# Sequence changes in a minibinder for a CRAL-TRIO domain-containing protein

The target is a CRAL-TRIO domain-containing protein from a viral metagenome.

Target sequence: MCDLCRVNPNTHSFEKITEQRGTHVFYTSFQHILDYSHFPSVRNHIELGLAPVTGKPWAWIIDCKYLESKHLIQLHFAVQMIKYLRREHTRFLQNIYILNGGLLVNVALKTLMPFVDRTFYKSIIMIEGSRLDILMRLEGLGWSLKESEPIMNRLLSEYK

Starting binder sequence: DLKGIEKKPPAEQVAVLRREIAKGNEFFVFFFYNLMVALGLLEDAERVIEEALKRIQDEDIAEQVRKLLPEVRRGIRERRRRQ

The two are predicted to dock like this:
């Protein structure tokens, strides 16, 4: 747990939530986060969360249901984050799943295209819809119900 | 403030872009351009380019913005041909 989250647990959001075929899956929600603009602090939290799975494949579910304009205006942060994730994709980061990003997240990703390559871009999977739509899409991507259940339970809590 | 920006009139989107350019956030031109293209608002996307070129000081950004102008103009011609 990073020092900022020790003081206020809502400071960052990055938690292991499940495993999918040996890949360690982490989850982020924008609903209550307090730090969305200071890249070094966010990176430190992520790296502390990844420490127990160092050297192992991982993936990131970023739930944009409650993404707000204050998060989207952080384009400099987004550039720093995308560069970091591109580097991690050459190592152990397998996929990024963006839940309910909508038009604005899609446009933001297109805007950041100069900072990514096609292989990394293809590892970003956008999923839109209800909890059931997300479950169906994960099933189509090869996820078992056991692997998906922790995600569905978390979405039930987050989406209420 | 970008809340609901995709639903606001293009003139308001341009006003937000102007404010962000004045703050030094010139990269926002690409965000609003891509948003307007995604919404099918090609003439407004052309206007975004023209407004941005009057104000952008970073030459690398300006060069990339200039490259968008023939692309959007071709898109406008293609749509008119289909109508």
């Amino acid at each position: 747990m990073c020092d900022l989250c020790r003081v206020n647990p809502n400071t960052h959001s990055f938690e292991k939530i499940t495993e999918q075929r040996g890949t360690h899956v982490f989850y982020t929600s924008f609903q209550h986060i307090l730090d969305y603009s200071h890249f070094p602090s966010v990176r430190n939290h992520i790296e502390l969360g990844l420490a127990p799975v160092t050297g192992k494949p991982w993936a990131w579910i970023i739930d944009c249901k409650y993404l707000e304009s204050k998060h989207l205006i952080q384009l400099h942060f987004a550039v720093q984050m995308i560069k970091y994730l591109r580097r991690e994709h050459t190592r152990f980061l397998q996929n990024i799943y963006i839940l309910n990003g909508g038009l604005l997240v899609n446009v933001a990703l297109k805007t950041l295209m100069p900072f990514v390559d096609r292989t990394f871009y293809k590892s970003i999977i956008m999923i839109e819809g209800s909890r059931l739509d997300i479950l169906m899409r994960l099933e189509g991507l090869g996820w078992s119900l056991k692997e998906s259940e922790p995600i569905m339970n978390r979405l039930l809590s987050e989406y209420k | 403030d970008l809340k609901g920006i995709e639903k606001k009139p293009p003139a308001e989107q341009v006003a937000v872009l102007r404010r962000e350019i004045a703050k030094g956030n010139e990269f926002f031109v690409f965000f609003f351009y891509n948003l307007m293209v995604a919404l099918g608002l090609l003439e407004d996307a052309e206007r975004v380019i023209e407004e941005a070129l009057k104000r952008i000081q970073d030459e690398d950004i300006a060069e990339q913005v200039r490259k968008l102008l023939p692309e959007v103009r071709r898109g406008i011609r293609e749509r008119r041909r289909r109508q």

All structures, and the effect of every replacement in the binder, are inferred from predictions rather than measured.

1. How does F30Y affect the thermodynamic favourability of binding? It is predicted to go down, so the starting design remains the reference, the best design so far. F30, on the binder's helix 2, only grazes the target's T111, and with tyrosine there the binder cannot be placed reliably. The added hydroxyl may be costly to accommodate, although so light a contact explains little.

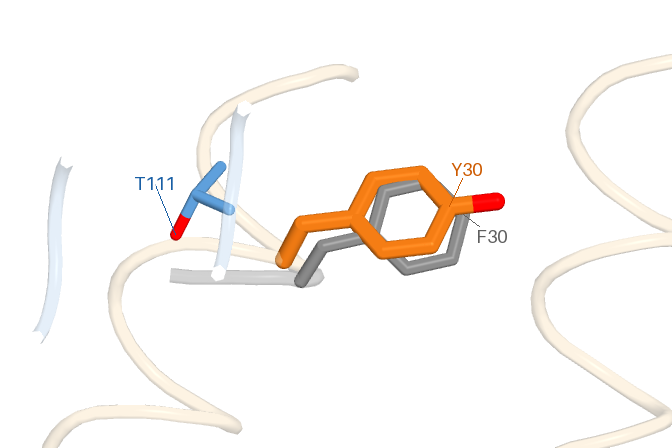
F30Y beside the target's T111, with the old side chain in gray, the new one in orange and the target in blue. Dashes in these pictures mark polar contacts in a single prediction; the text counts only contacts that most of the models share.

2. Should F28I/N34M/L35Y be considered a gain-of-binding variant? No, it is predicted to lose binding and is set aside. All three positions lie on helix 2: F28 rests against the target's I73 and L75, N34 hydrogen-bonds to its T111, and L35 meets its L103, L104 and V107. The variant has no dependable pose. Isoleucine removes an aromatic ring, methionine lacks asparagine's hydrogen-bonding amide, and tyrosine brings bulk and a hydroxyl to a nonpolar patch. Any of these could be responsible.

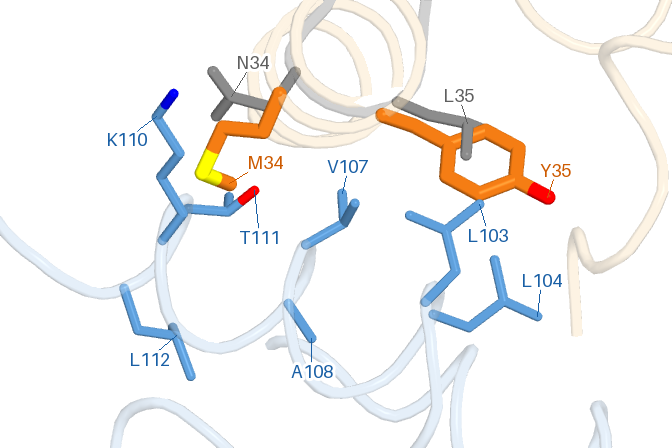
N34M/L35Y laid onto the earlier design's pose, near target residues including L103, L104, V107 and T111.

3. What does E6Y do to how well the binder recognises the target? Predicted recognition suffers, and E6 stays. This glutamate, in the binder's N-terminal loop, lies against the target's L103 and L104. An aromatic ring might seem a better partner for leucines, yet the variant's position on the target becomes uncertain. Perhaps the site suits a flexible chain that can offer its carbons to the leucines while keeping its charge in water.

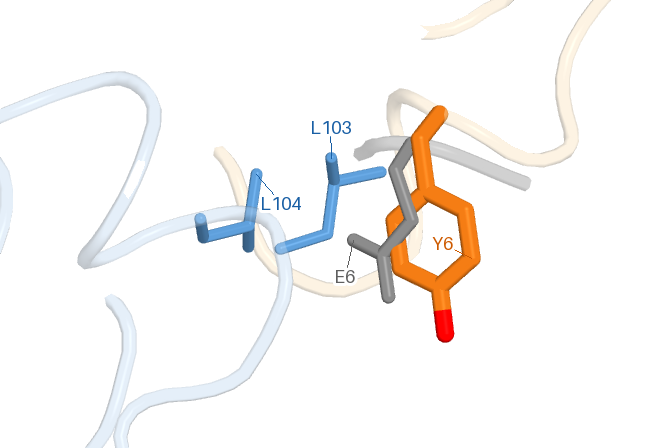
E6Y with the target's L103 and L104.

4. Does F32L tighten or loosen the modelled complex? It loosens it, so the reference stands. F32 belongs to helix 2 but has no consistent contact with the target, and the leucine variant yields no trustworthy arrangement to inspect. The contacts do not explain the loss in this sequence.

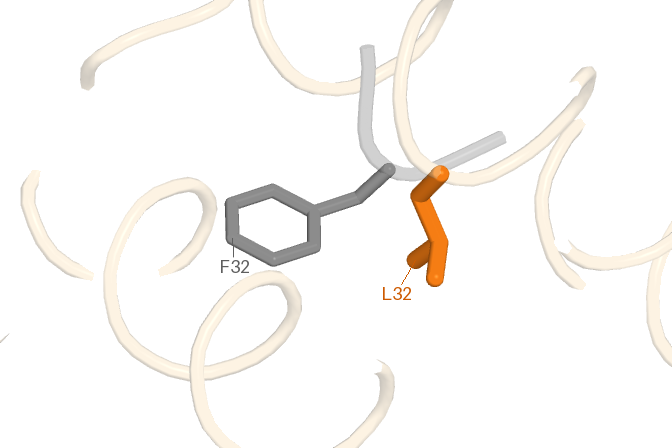
F32L, with no target residue near enough to draw.

5. What does F30M/F31Y/L39G do to binding? It is predicted to impair binding and is not kept. On helix 2, F30 brushes the target's T111, F31 sits against its V107 and A108, and L39 touches its L103. The variant cannot be positioned with confidence. Tyrosine could push a hydroxyl into a nonpolar site, while glycine removes a contacting side chain and tends to destabilise helices. This round cannot separate those effects from that of the methionine.

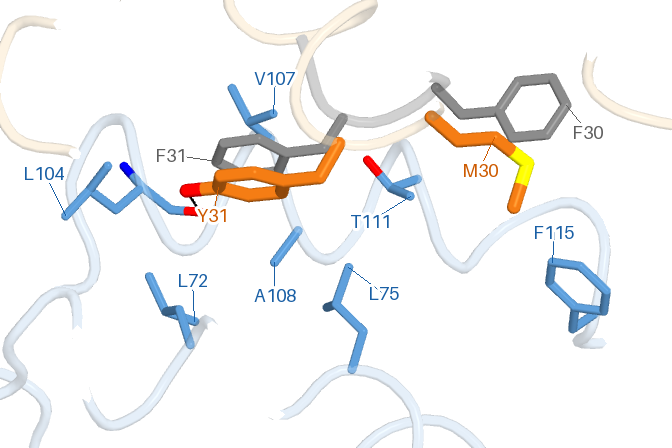
F30M/F31Y among target residues including V107, A108, T111 and F115.

6. Does A38I hurt binding? No, predicted binding is essentially unchanged, and the reference keeps its alanine. A38, on helix 2, just reaches the target's L103 and V107, whereas the larger isoleucine leans on the target's K110. Elsewhere, the binder's F27 gains contact with the target's L112, and the binder's L35 loses the target's L104. The gains and losses may simply offset one another.

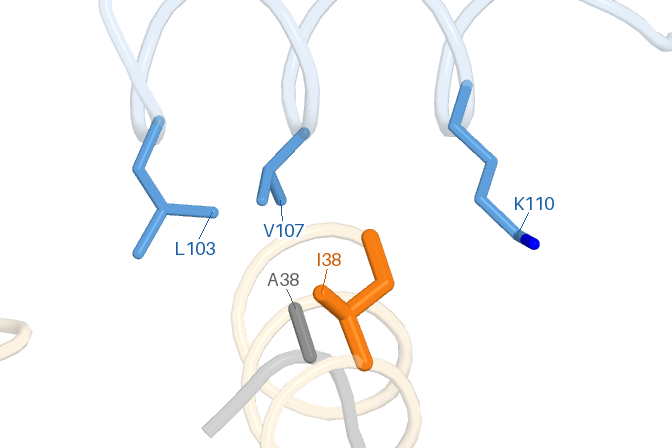
A38I with the target's L103, V107 and K110.

7. How does the favourability of binding respond to E20L? It goes up in the prediction, and this variant becomes the reference. Position 20, on helix 1, has no lasting contact with the target as either glutamate or leucine. What shifts is the binder's N-terminal loop: L2 leaves the target's L72 and I73 for its L104, and K3 loses a backbone hydrogen bond to the target's S69. Leucine removes a charge and suits a helix, so it may act through the binder's own fold, but the contacts offer no direct explanation.

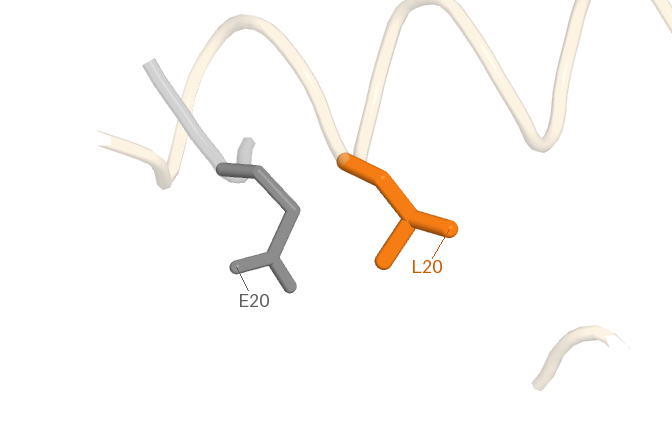
E20L, with the old binder laid onto the new pose and no target residue close enough to show.

8. Does E59P count as a gain-of-binding variant? No, its predicted effect is neutral, and it is not carried forward. Position 59, on helix 4, engages the target neither before nor after. Proline often disrupts a helix because it lacks a backbone amide hydrogen, but any such cost here does not seem to reach the interface.

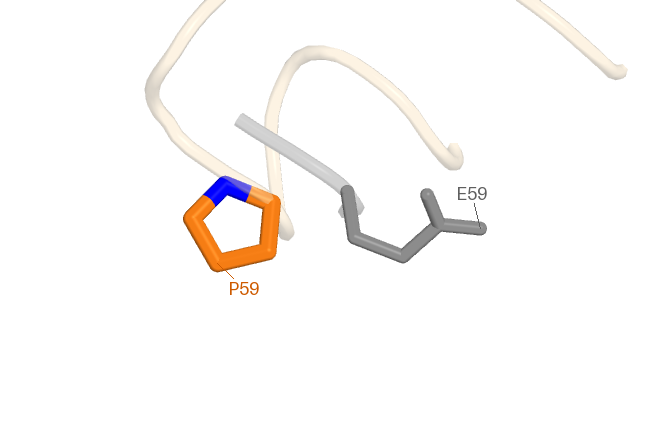
E59P, with no target residue within drawing distance.

9. How well does the binder recognise the target with K7N/E59P? Predicted recognition looks essentially the same, so the reference holds. Neither loop position 7 nor position 59 keeps a contact with the target in either form. The binder's E6 does settle against the target's L103 more consistently than in the reference, but that brings no evident advantage.

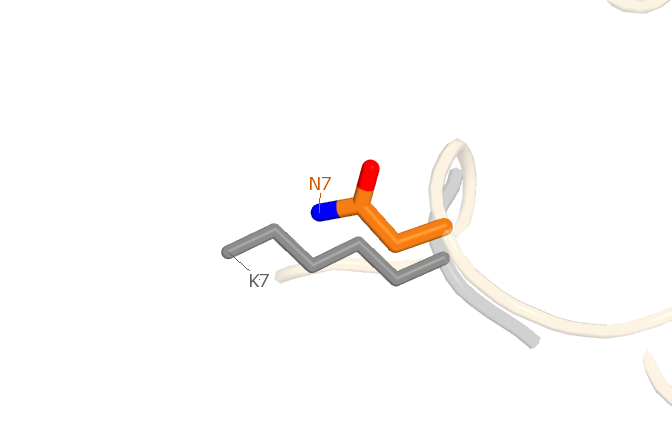
K7N, with no target residue near enough to appear.

10. Is the modelled complex tighter or looser with F30V/F31L/N34Q? It is far looser, and the variant is dropped. In the reference, F30 skims the target's T111, F31 covers its V107 and A108, and N34 lies along its K110 while hydrogen-bonding to T111. No reliable pose survives these helix 2 replacements. Each preserves a broad chemical class, but two rings are lost and the amide moves out by one carbon. Shape and reach therefore seem to matter, although no single replacement can be blamed.

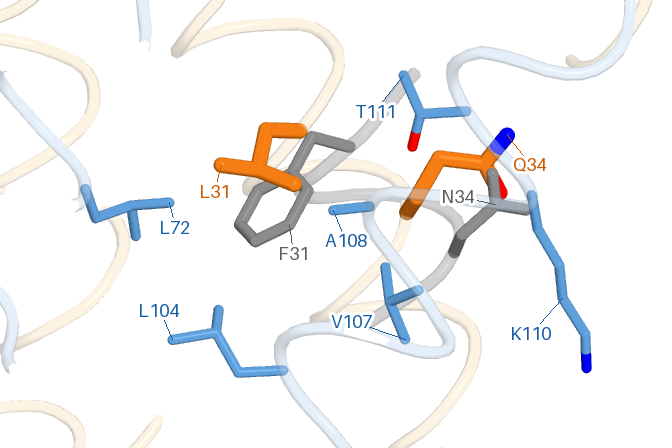
F31L/N34Q with target residues including V107, A108, K110 and T111.

11. What happens to binding with E50K? Computed binding is about the same, and E50 is retained. Neither glutamate nor lysine at this helix 3 position holds a contact with the target, which probably explains why even a reversal of charge matters so little.

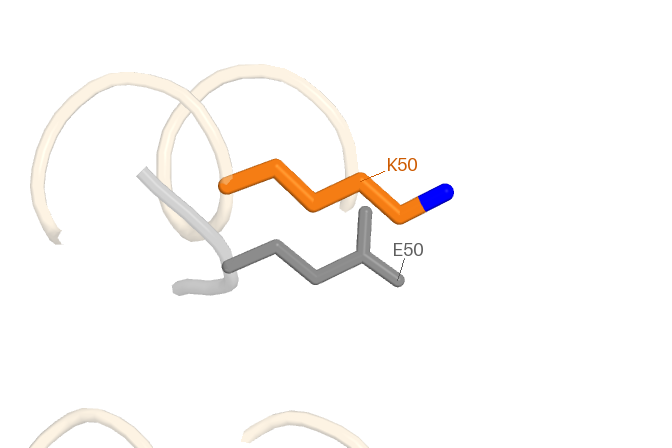
E50K, with no target residue close enough to draw.

12. Does F31M harm binding? Yes, it is predicted to hurt binding severely, so F31 stays. The ring on helix 2 presses against the target's V107 and A108, and with methionine the binder finds no convincing placement. Because this replacement comes alone, it shows that a nonpolar side chain is not sufficient here. A flat, rigid ring probably covers these small target side chains in a way that a slender, flexible chain cannot.

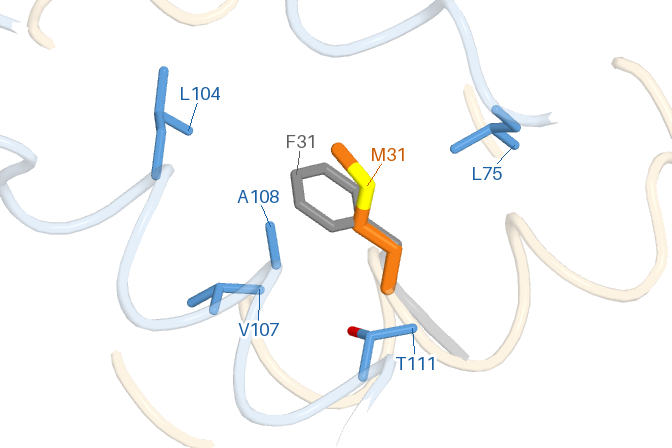
F31M with the target's L75, L104, V107, A108 and T111.

13. Is binding more or less favourable with F30Y/F31D? Its predicted favourability falls steeply, and the reference is unchanged. F30's light touch on the target's T111 and F31's packing against its V107 and A108 give way to an uncertain pose. Aspartate would put a short, charged group on a nonpolar surface, where shedding water is costly. F30Y was already unfavourable alone in round 1, however, so both may contribute.

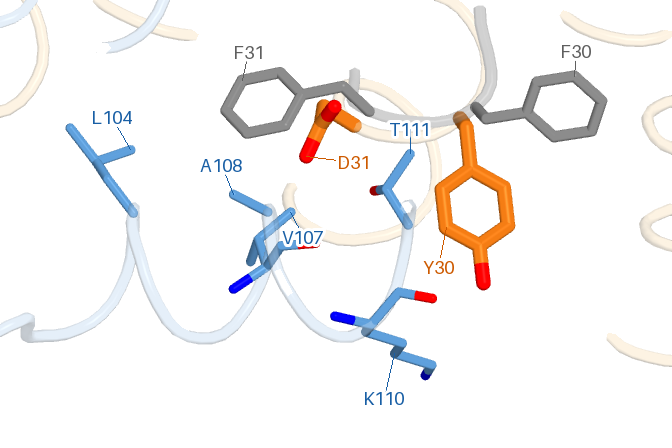
F30Y/F31D laid onto the earlier design's pose, with the target's L104, V107, A108, K110 and T111.

14. Should we call E26D/V37Q a gain-of-binding variant? Yes, it is predicted to gain binding, and both replacements join E20L in the reference. On helix 2, position 26 remains without a regular target partner. V37 has none either, but the longer, polar glutamine hydrogen-bonds to the target's K110. The binder's F30, F31 and Q64 also gain packing against the target's F115, T111 and P114, respectively, while its L2 loses a backbone hydrogen bond to the target's S69. The new bond to lysine is a plausible cause, though V37Q is not tested apart from E26D.

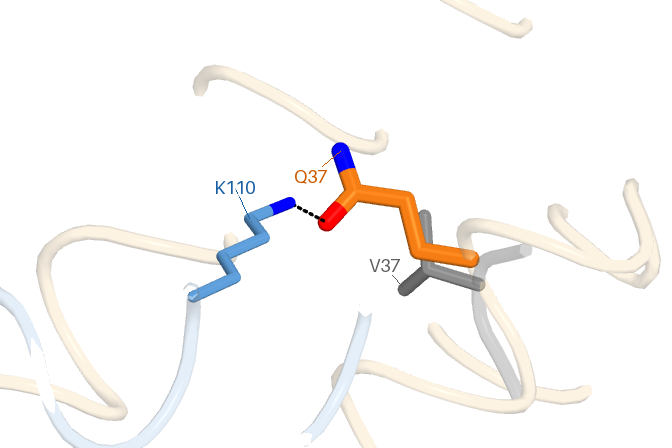
V37Q with the target's K110.

15. What effect does I49A have on recognition of the target? Predicted recognition improves, and A49 enters the reference. Neither side chain at this helix 3 position maintains contact with the target, so the contacts leave the gain unexplained. Alanine is smaller and favours helices more than isoleucine does, which might help the binder's helices settle together.

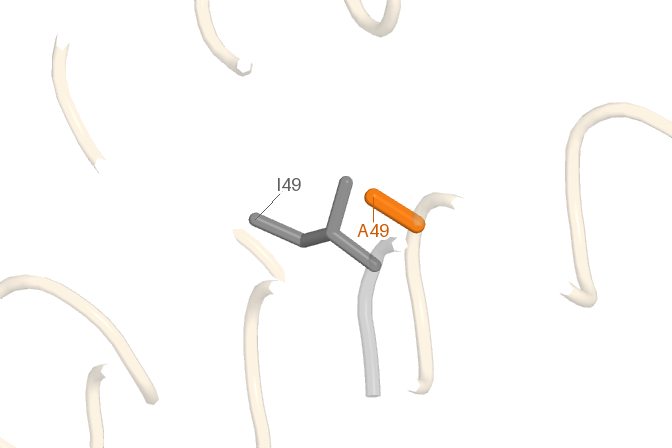
I49A, with no target residue near enough to show.

16. Does K7N on its own tighten or loosen the complex? It does neither: the modelled complex is about as tight as before, and the reference stays. Lysine and asparagine alike make no persistent target contact from this loop position, in keeping with the neutral result of round 9.

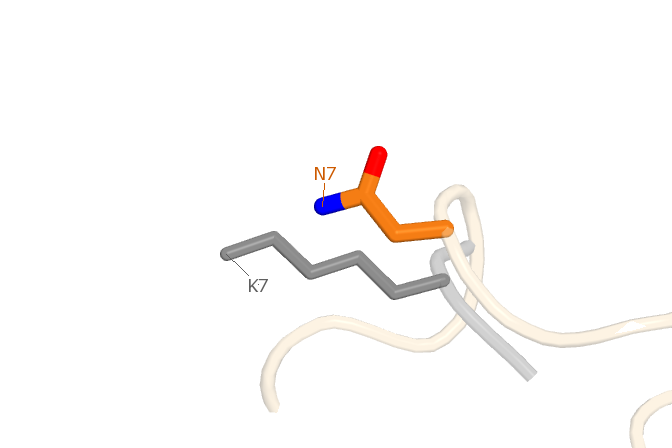
K7N, with no target residue within drawing distance.

17. What does F31I/Q37D do to binding? It is predicted to impair binding greatly and is discarded. By now F31 nestles among the target's L75, V107, A108 and T111, while Q37, further along helix 2, hydrogen-bonds to the target's K110. The variant has no well-defined pose. Branched isoleucine may fill the ring's site poorly, and aspartate, although opposite in charge to lysine, may be too short to reach it. The large loss with F31M makes position 31 a likely contributor, without clearing Q37D.

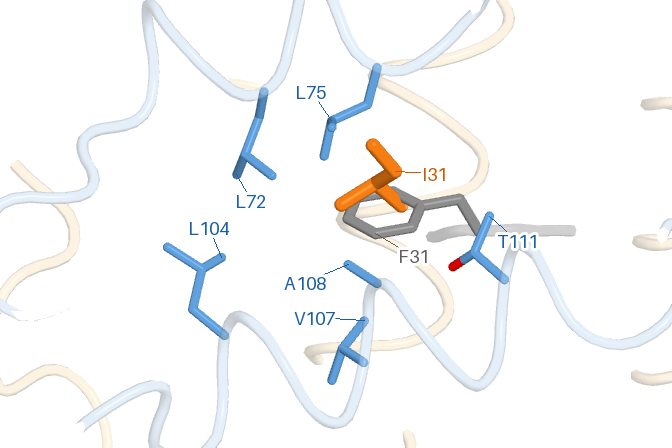
F31I with the target's L72, L75, L104, V107, A108 and T111.

18. Does K7N/F32L/P70V hurt binding? No, it is predicted to help greatly, and all three replacements enter the reference. None of these positions, in the loop, helix 2 and helix 4 respectively, has a sustained target contact before or after. Yet the interface shifts: the binder's N25 gains a hydrogen bond to the backbone of the target's I73, its L2 and F27 gain packing against the target's L104 and H76, respectively, and its F28 loses the target's L75. Removing a proline may regularise helix 4, and leucine may alter packing within the binder. K7N alone was neutral, F32L alone was unfavourable in the starting design, and P70V is never tried alone, so the gain can be assigned only to the combination in this background.

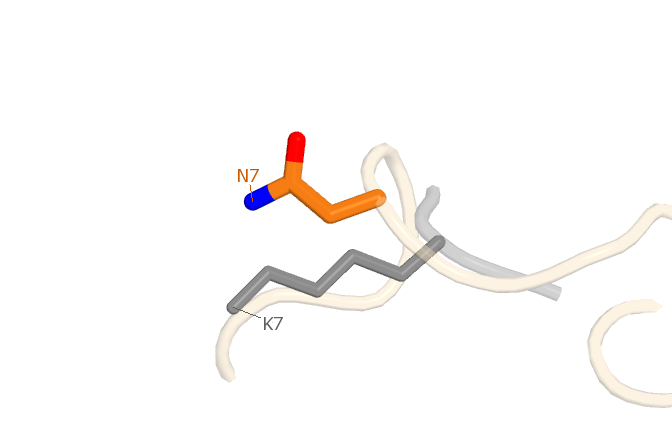
K7N, with no target residue close enough to appear.

The best design overall carries K7N/E20L/E26D/F32L/V37Q/I49A/P70V. It is predicted to bind far better than the starting design, and its interface is modelled with confidence.

Final binder sequence: DLKGIENKPPAEQVAVLRRLIAKGNDFFVFFLYNLMQALGLLEDAERVAEEALKRIQDEDIAEQVRKLLVEVRRGIRERRRRQ

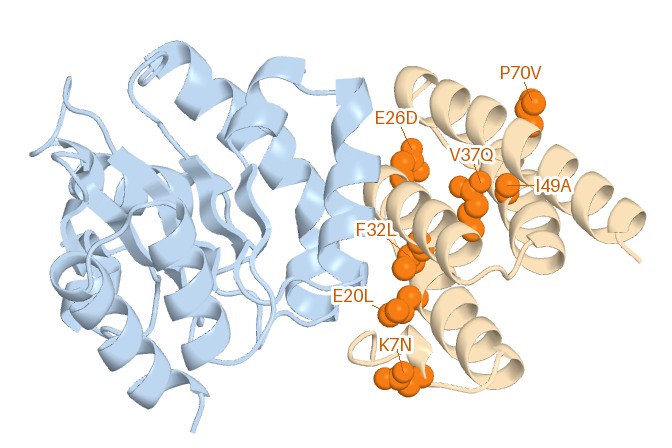
The whole final complex, with the target in pale blue, the binder in pale orange and the side chains that differ from the start as orange spheres.

What, then, does this target want from a binder? The predictions favour a helix that lays aromatic and aliphatic side chains across its largely nonpolar helical surface. The clearest case is the binder's F31, against the target's L72, L75, V107, A108 and T111. Every variant that replaces it fares worse, although only methionine is tried alone. Beside it, the binder's F27 spans the target's L75, H76, V79, T111, L112 and F115. The binder's F28 meets the target's L72 and I73, its F30 the target's T111 and F115, and its L35 the target's L103, L104 and V107.

Around that core, the predictions favour amides placed for hydrogen bonding: the binder's N25, N34 and Q37 pair with the target's I73 backbone, T111 and K110, respectively. At the edges, the binder's L2 rests on the target's S69 and L104, its E6 on the target's L103, and its Q64 on the target's P114 and F115. Many of these preferences rest on modelled contacts or grouped replacements rather than single tests.

The predictions argue against replacing F31, putting tyrosine at binder positions 6 or 30, and changing several contacting residues of helix 2 at once. They favour keeping that face intact while varying its rim and the positions away from the target, where a replacement's effect can depend on the rest of the sequence.